Side-chain changes in a nanobody modelled against a carrier domain

The target was a carrier domain-containing protein from Sphingomonadales. The binding site comprised its stretch from Glu28 to Asp38, together with His42 and the segment from Gly64 to Leu71.

Residues were numbered sequentially along each chain, not by an antibody scheme. All structures and binding effects reported here were computed, and none was measured.

Target sequence: MTREDVYAKLEPIFRELFDQYNGPITDELTANDVEQWDSLGHVQLVVALEQECGVRCAPQEVTGLPDLGALVDLFAAKTQA

Starting nanobody: QVQLQESGGGLVQAGGSLRLSCAASGSTSSIGKMGWYRQAPGKEREFVAAIARTGRANYADSVKGRFTISRDNAKNTVYLQMNSLKPEDTAVYYCAVEIGLAVKIIYWGQGTQVTVSS

Folding the sequences together gives this model.
Amino acid sequence: MTREDVYAKLEPIFRELFDQYNGPITDELTANDVEQWDSLGHVQLVVALEQECGVRCAPQEVTGLPDLGALVDLFAAKTQA
Amino acid sequence: QVQLQESGGGLVQAGGSLRLSCAASGSTSSIGKMGWYRQAPGKEREFVAAIARTGRANYADSVKGRFTISRDNAKNTVYLQMNSLKPEDTAVYYCAVEIGLAVKIIYWGQGTQVTVSS
Repeated sequence: MTREDVYAKLEPIFRELFDQYNGPITDELTANDVEQWDSLGHVQLVVALEQECGVRCAPQEVTGLPDLGALVDLFAAKTQA
Repeated sequence: QVQLQESGGGLVQAGGSLRLSCAASGSTSSIGKMGWYRQAPGKEREFVAAIARTGRANYADSVKGRFTISRDNAKNTVYLQMNSLKPEDTAVYYCAVEIGLAVKIIYWGQGTQVTVSS
């Protein structure tokens, strides 16, 4: 999947989980920008995206990522065989 | 655990320029946005500029066209080039960095004084 493909999967998940956030969904986004993005919301976002993309990420691959763009890059890389 | 070291503050005449630097050290692999805030005596801390890991920058209206934020990701350093300085720019300038995608934590520097004389 391209980065664009990953964003297409991500957007409906993100809007459903964080339904009070009306801003753009872009590479620089972090939990500091989204009130509803707490520890539980983060786990739900990652698990839902894993299911939609058909991949699994090790916890250490996700822990410490700096922003949403880095998460999208991780998933794009994982889906390329 | 990130440590921030600001530098470049000082005294300058109105119309002059200064360049602030802030180097981050420690556990820096998770640094997202980096930025600058300022606080004048008796006022609330206010946003000045921020720059994303991708290089996308945004500015407070009061500094647009005069200040330029940039970053060097290899050195984990953010810069603020301040041109056409005015006495109202006088403040303590604080470096700020965001850590981690899902961690709602901002680290702050100790601040560097900028004084603009008329």

The first variant, S30F/I31S/T54D, changed binder Ser30, which lay against target Gly64 and hydrogen-bonded to its backbone, and binder Ile31 and Thr54, which grazed target Pro66 and Asp27 respectively. Following these changes, predicted binding was greatly impaired relative to the start. The variant could not be placed reliably. A bulky ring at position 30 or an acid near target Asp27 may have been unfavorable, but the effects were not separated.

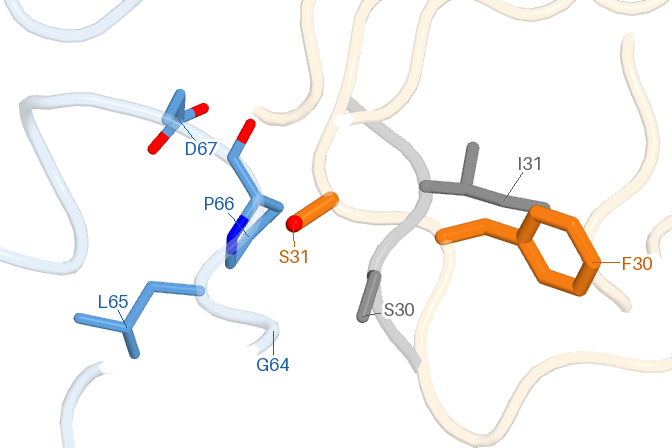
S30F and I31S laid onto the earlier pose near target Gly64 to Asp67, with old side chains gray, new ones orange and target residues blue. Each close-up shows one of several predicted models, with close polar atoms joined by dashes; some don't hold up in repeat predictions, and the text doesn't count them.

I105A shortened a CDR3 residue that only brushed target Asn32. This variant was predicted to bind about as well as the start, which remained the running best. Ala105 formed a backbone hydrogen bond to Asn32, while binder Leu101 lost its side-chain contact with target Leu65. The isoleucine's bulk appeared dispensable.

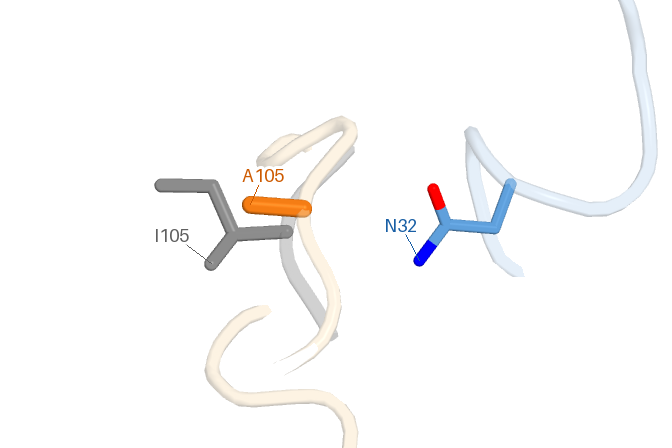
I105A beside target Asn32.

G32A/I99G/I105A combined that change with replacements of binder Gly32, in faint contact with target Pro66, and Ile99, which had no persistent target contact. The combination was expected to strengthen the complex greatly and became the running best. Ala32 lightly touched target Thr30 and Pro66. New hydrogen bonds involving the backbone linked binder Lys33 to target Glu28, Leu101 to Pro66, and both Val103 and Ala105 to Asn32, although binder Ser30 lost its bond to Gly64. The loops may have settled more closely, but no single change could be credited.

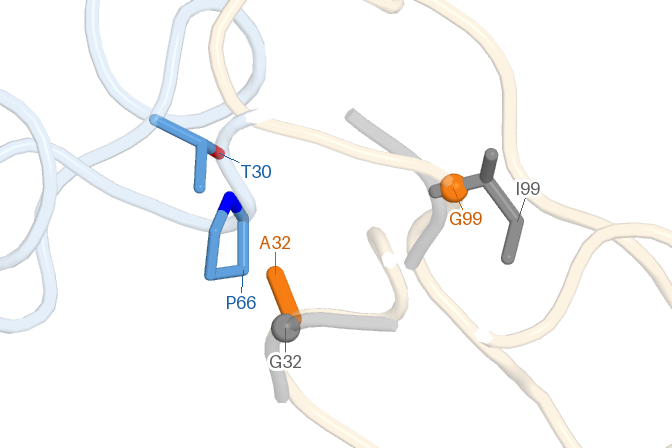
G32A and I99G with target Thr30 and Pro66.

N58R/A105Q replaced binder Asn58, which had no lasting target contact, and Ala105, with its backbone bond to target Asn32. The pair probably improved binding, as predicted from the modelled complex, and was carried forward. Arg58 also stayed clear of the target, and Gln105 only skimmed Asn32. Elsewhere, binder Ala32 settled against target Pro66, Glu98 against Thr30, and Ile106 against Asn32, suggesting an indirect benefit from one or both changes.

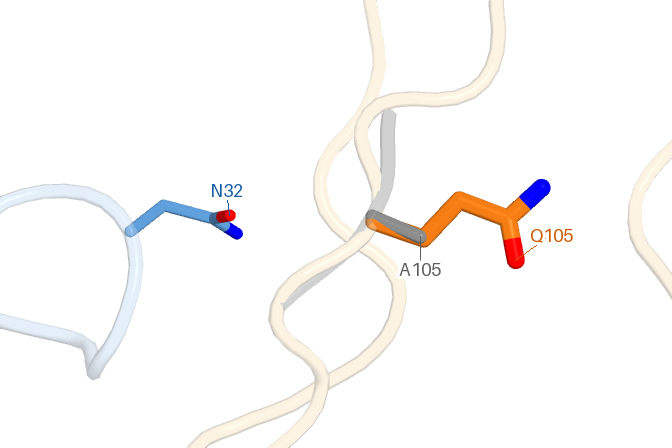
A105Q beside target Asn32.

A32V enlarged the binder alanine resting on target Pro66. Following this change, the modelled complex showed much weaker binding. Val32 still met Pro66, but binder Lys33 exchanged its salt bridge with target Asp33 for one with Asp67, and binder Ser30 and Arg53 lost contact with Gly64 and Pro66 respectively. The branched side chain seemed too large for the space and likely displaced the nanobody.

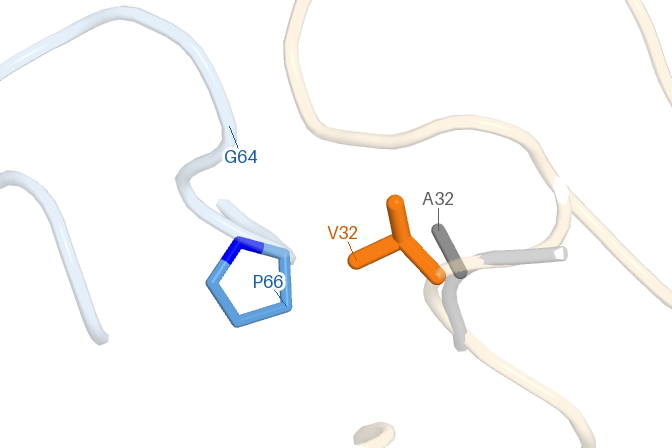
A32V near target Gly64 and Pro66, with the old binder laid onto the new pose.

V103F/K104N altered two CDR3 residues. Binder Val103 made a backbone hydrogen bond to target Asn32, while Lys104 lay along target Ala31 and Trp37 and bonded to the backbone of Ala31, Val34, Glu35 and Trp37. This variant was predicted to bind far worse than the running best. Phe103 met target Ser39 and Asn104 met Asn32, with none of those hydrogen bonds retained. Asparagine was plausibly too short to replace lysine, though the phenylalanine may also have contributed.

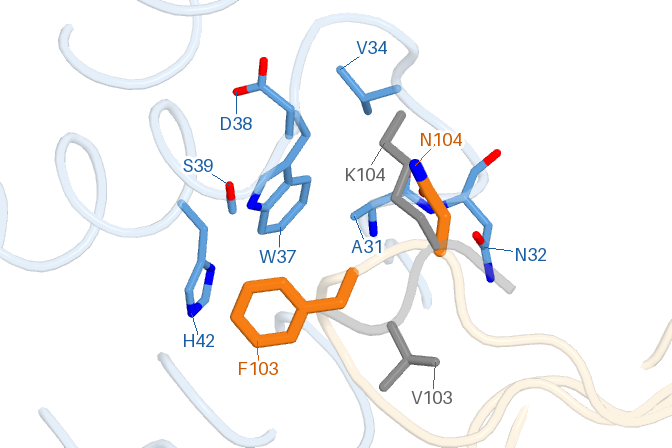
V103F/K104N near target Ala31, Asn32, Val34, Trp37 and Ser39.

E98P/Q105Y replaced binder Glu98, which hydrogen-bonded to target Thr30 and sat near the like charge of target Asp33, and Gln105, at the edge of Asn32. The pair was expected to weaken the complex severely. Pro98 touched Thr30 without a hydrogen bond, Tyr105 remained peripheral, and binder Lys33 lost its bond to target Glu28. Proline may have removed a useful polar contact or distorted the base of CDR3, but its effect was not isolated.

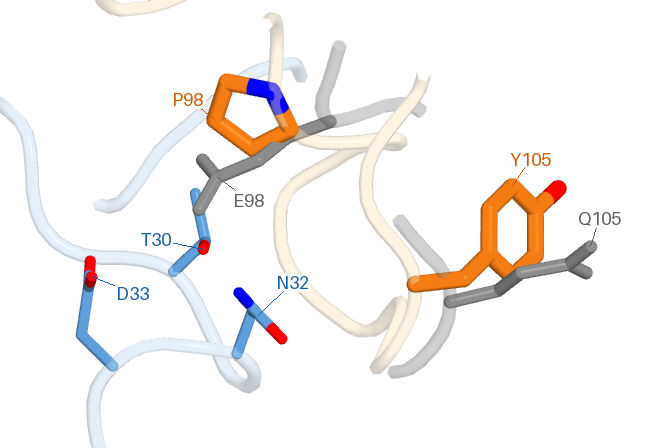
E98P/Q105Y with target Thr30, Asn32 and Asp33.

E98K reversed the charge of the same glutamate, between its partner Thr30 and the acidic Asp33 of the target. It was predicted to impair binding by a large margin. Lys98 formed a salt bridge with target Asp33 and touched Asn32, but left Thr30. As with proline, the Thr30 hydrogen bond was absent, suggesting that it mattered more than charge complementarity here.

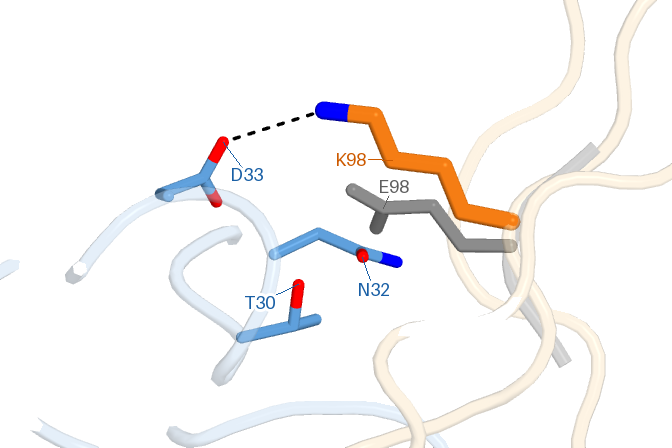
E98K with target Thr30, Asn32 and Asp33.

S30K lengthened the binder serine lying against target Gly64. Following this change, predicted binding was essentially unchanged, and the serine was kept. Lys30 maintained the Gly64 contact and added a hydrogen bond to the backbone of target Thr63. A bond made by a flexible, probably exposed side chain may have offered little over water.

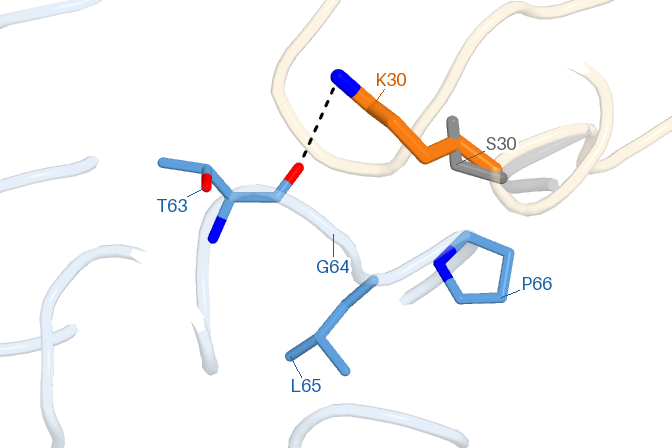
S30K beside target Thr63 to Pro66.

Q105H changed the binder glutamine that glanced off target Asn32. This variant was predicted to bind better and became the running best. His105 restored the backbone hydrogen bond to Asn32. Alanine had made that bond without benefit when tested alone, so the contacts did not fully explain the gain.

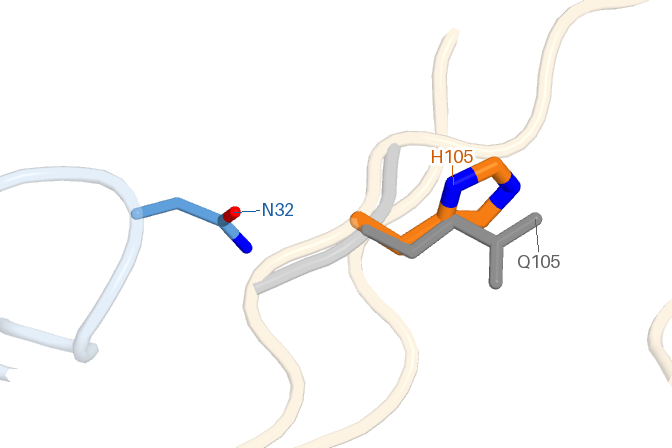
Q105H beside target Asn32.

A32G/H105K/I106T changed binder Ala32, against target Pro66, along with His105 and Ile106, which respectively bonded to and leaned on target Asn32. The set was expected to leave the complex about as strong and was not adopted. Gly32 and Lys105 made only marginal contacts, and binder Val103 lost its bond to Asn32, but Thr106 gained one. The new bond may have offset the losses.

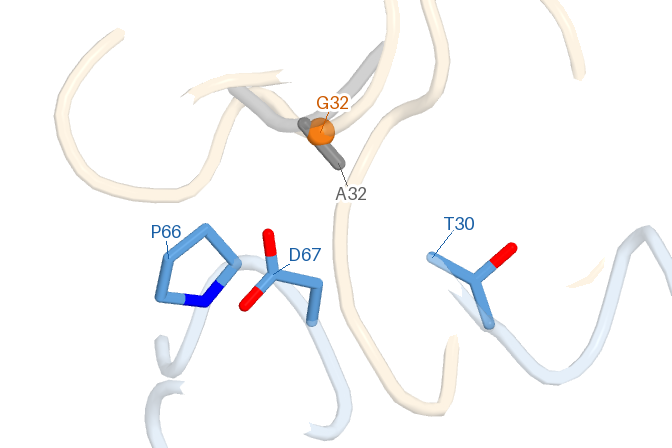
A32G near target Thr30, Pro66 and Asp67.

K104F replaced the binder lysine that bonded to the target backbone at Ala31, Val34, Glu35 and Trp37. It severely impaired computed binding. Phe104 touched target Ala31, Asp38 and Ser39 but made no hydrogen bonds, and binder Glu98 and Ile106 lost close contact with Thr30 and Asn32. Together with the asparagine variant, this suggested that the site needed a long side chain able to present a positive amino group to backbone carbonyls.

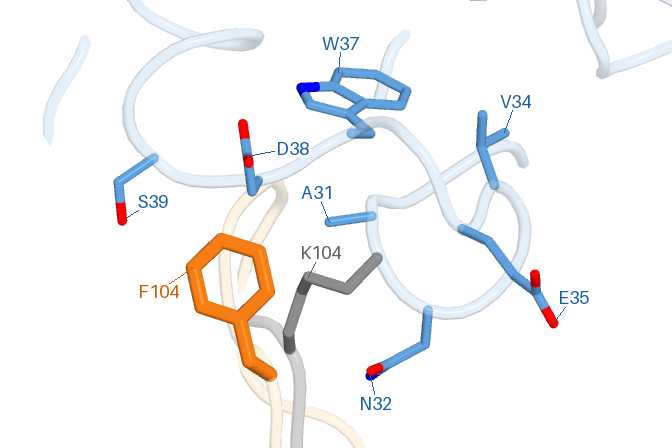
K104F near target Ala31, Val34, Glu35, Trp37, Asp38 and Ser39.

I106D put an acid in place of the binder isoleucine resting on target Asn32. Following this change, predicted binding fell sharply, and no dependable pose emerged. Because neutral threonine had been tolerated in combination, the likelier problem was negative charge near an acidic target surface, rather than polarity itself.

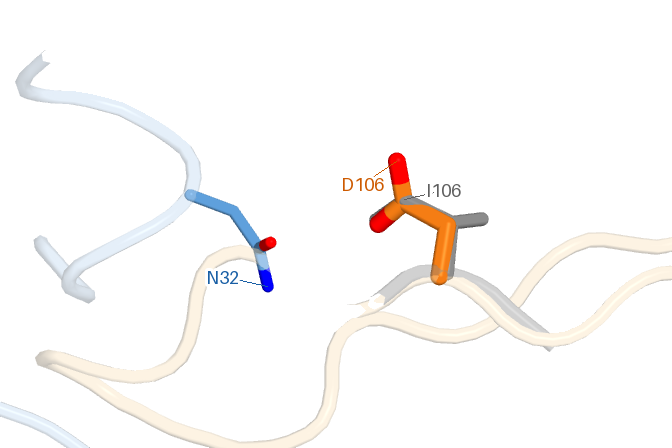
I106D laid onto the earlier pose beside target Asn32.

L101F enlarged the binder leucine seated among target Trp37, His42, Leu65, Asp67, Leu68 and Leu71, whose backbone bonded to that of Ala31, Leu65 and Pro66. This variant was predicted to bind far worse. Phe101 retained the backbone bonds and added contacts with target Thr30 and Pro66, but no longer reached Leu68. The rigid ring probably fitted the largely hydrophobic pocket less well than leucine did.

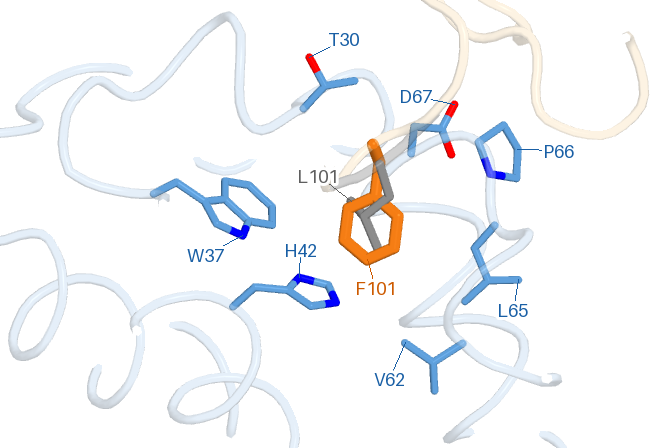
L101F among target Thr30, Trp37, His42, Leu65, Pro66 and Asp67.

K33D reversed the charge of binder Lys33, which formed a salt bridge with target Asp33 and a hydrogen bond to the backbone of Glu28. It was expected to weaken the complex greatly. The new aspartate lost both interactions and only brushed Glu28, while binder Ala32, Glu98 and Ile106 lost close contacts. Repulsion from the target's acids was a likely cause, which a new bond from binder Thr54 to Glu28 did not offset.

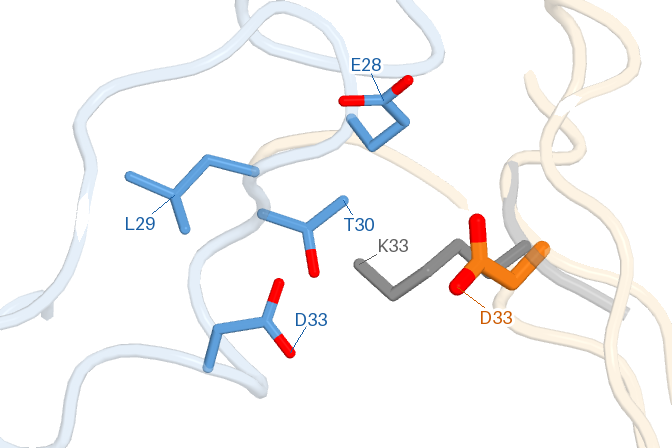
Binder K33D with target Glu28, Leu29, Thr30 and Asp33.

H105P replaced the binder histidine that made a backbone hydrogen bond to target Asn32. It was predicted to impair binding heavily, and the nanobody had no well-defined position on the target. Proline lacks an amide hydrogen and restricts the backbone, so it may have disrupted a CDR3 shape that accommodated several other side chains.

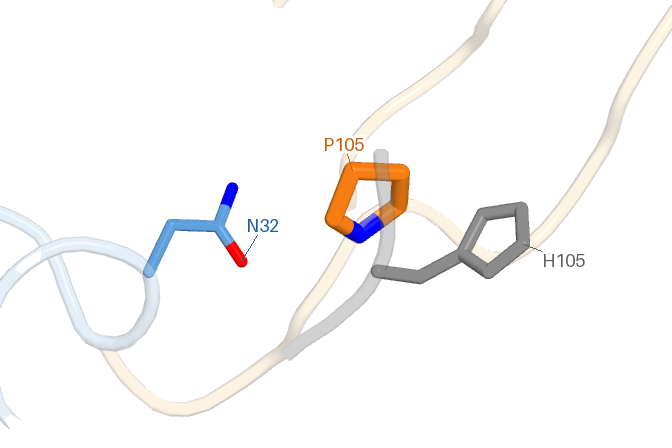
H105P beside target Asn32.

The best design overall was the Q105H variant, which differed from the start by G32A/N58R/I99G/I105H. It had a confidently modelled interface and was predicted to bind far better than the starting nanobody.

Final nanobody: QVQLQESGGGLVQAGGSLRLSCAASGSTSSIAKMGWYRQAPGKEREFVAAIARTGRARYADSVKGRFTISRDNAKNTVYLQMNSLKPEDTAVYYCAVEGGLAVKHIYWGQGTQVTVSS

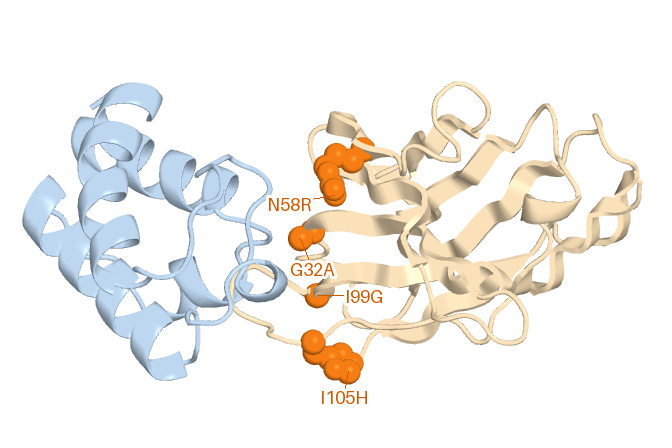
The final complex, with the target pale blue, the binder pale orange and side chains that differ from the start as orange spheres.

The predictions favored an interface centered on CDR3, with leucine at binder position 101 in the pocket lined by target Trp37, His42, Leu65, Leu68 and Leu71, and lysine at 104 reaching the target backbone between Ala31 and Trp37. They also favored glutamate at 98 for its bond to target Thr30, and lysine at 33 against target Asp33 and Glu28. Binder Arg53 and Arg56 paired with target Asp67 and Glu28 in the final model, although neither was varied.

Around this core, the predictions favored a small residue at binder position 32 beside target Pro66, histidine at 105, and an uncharged residue at 106 beside target Asn32, while position 30 accepted serine or lysine. They argued against phenylalanine at 101 or 104, valine at 32, aspartate at 33 or 106, proline at 105, and giving up the glutamate at 98, even for a new salt bridge.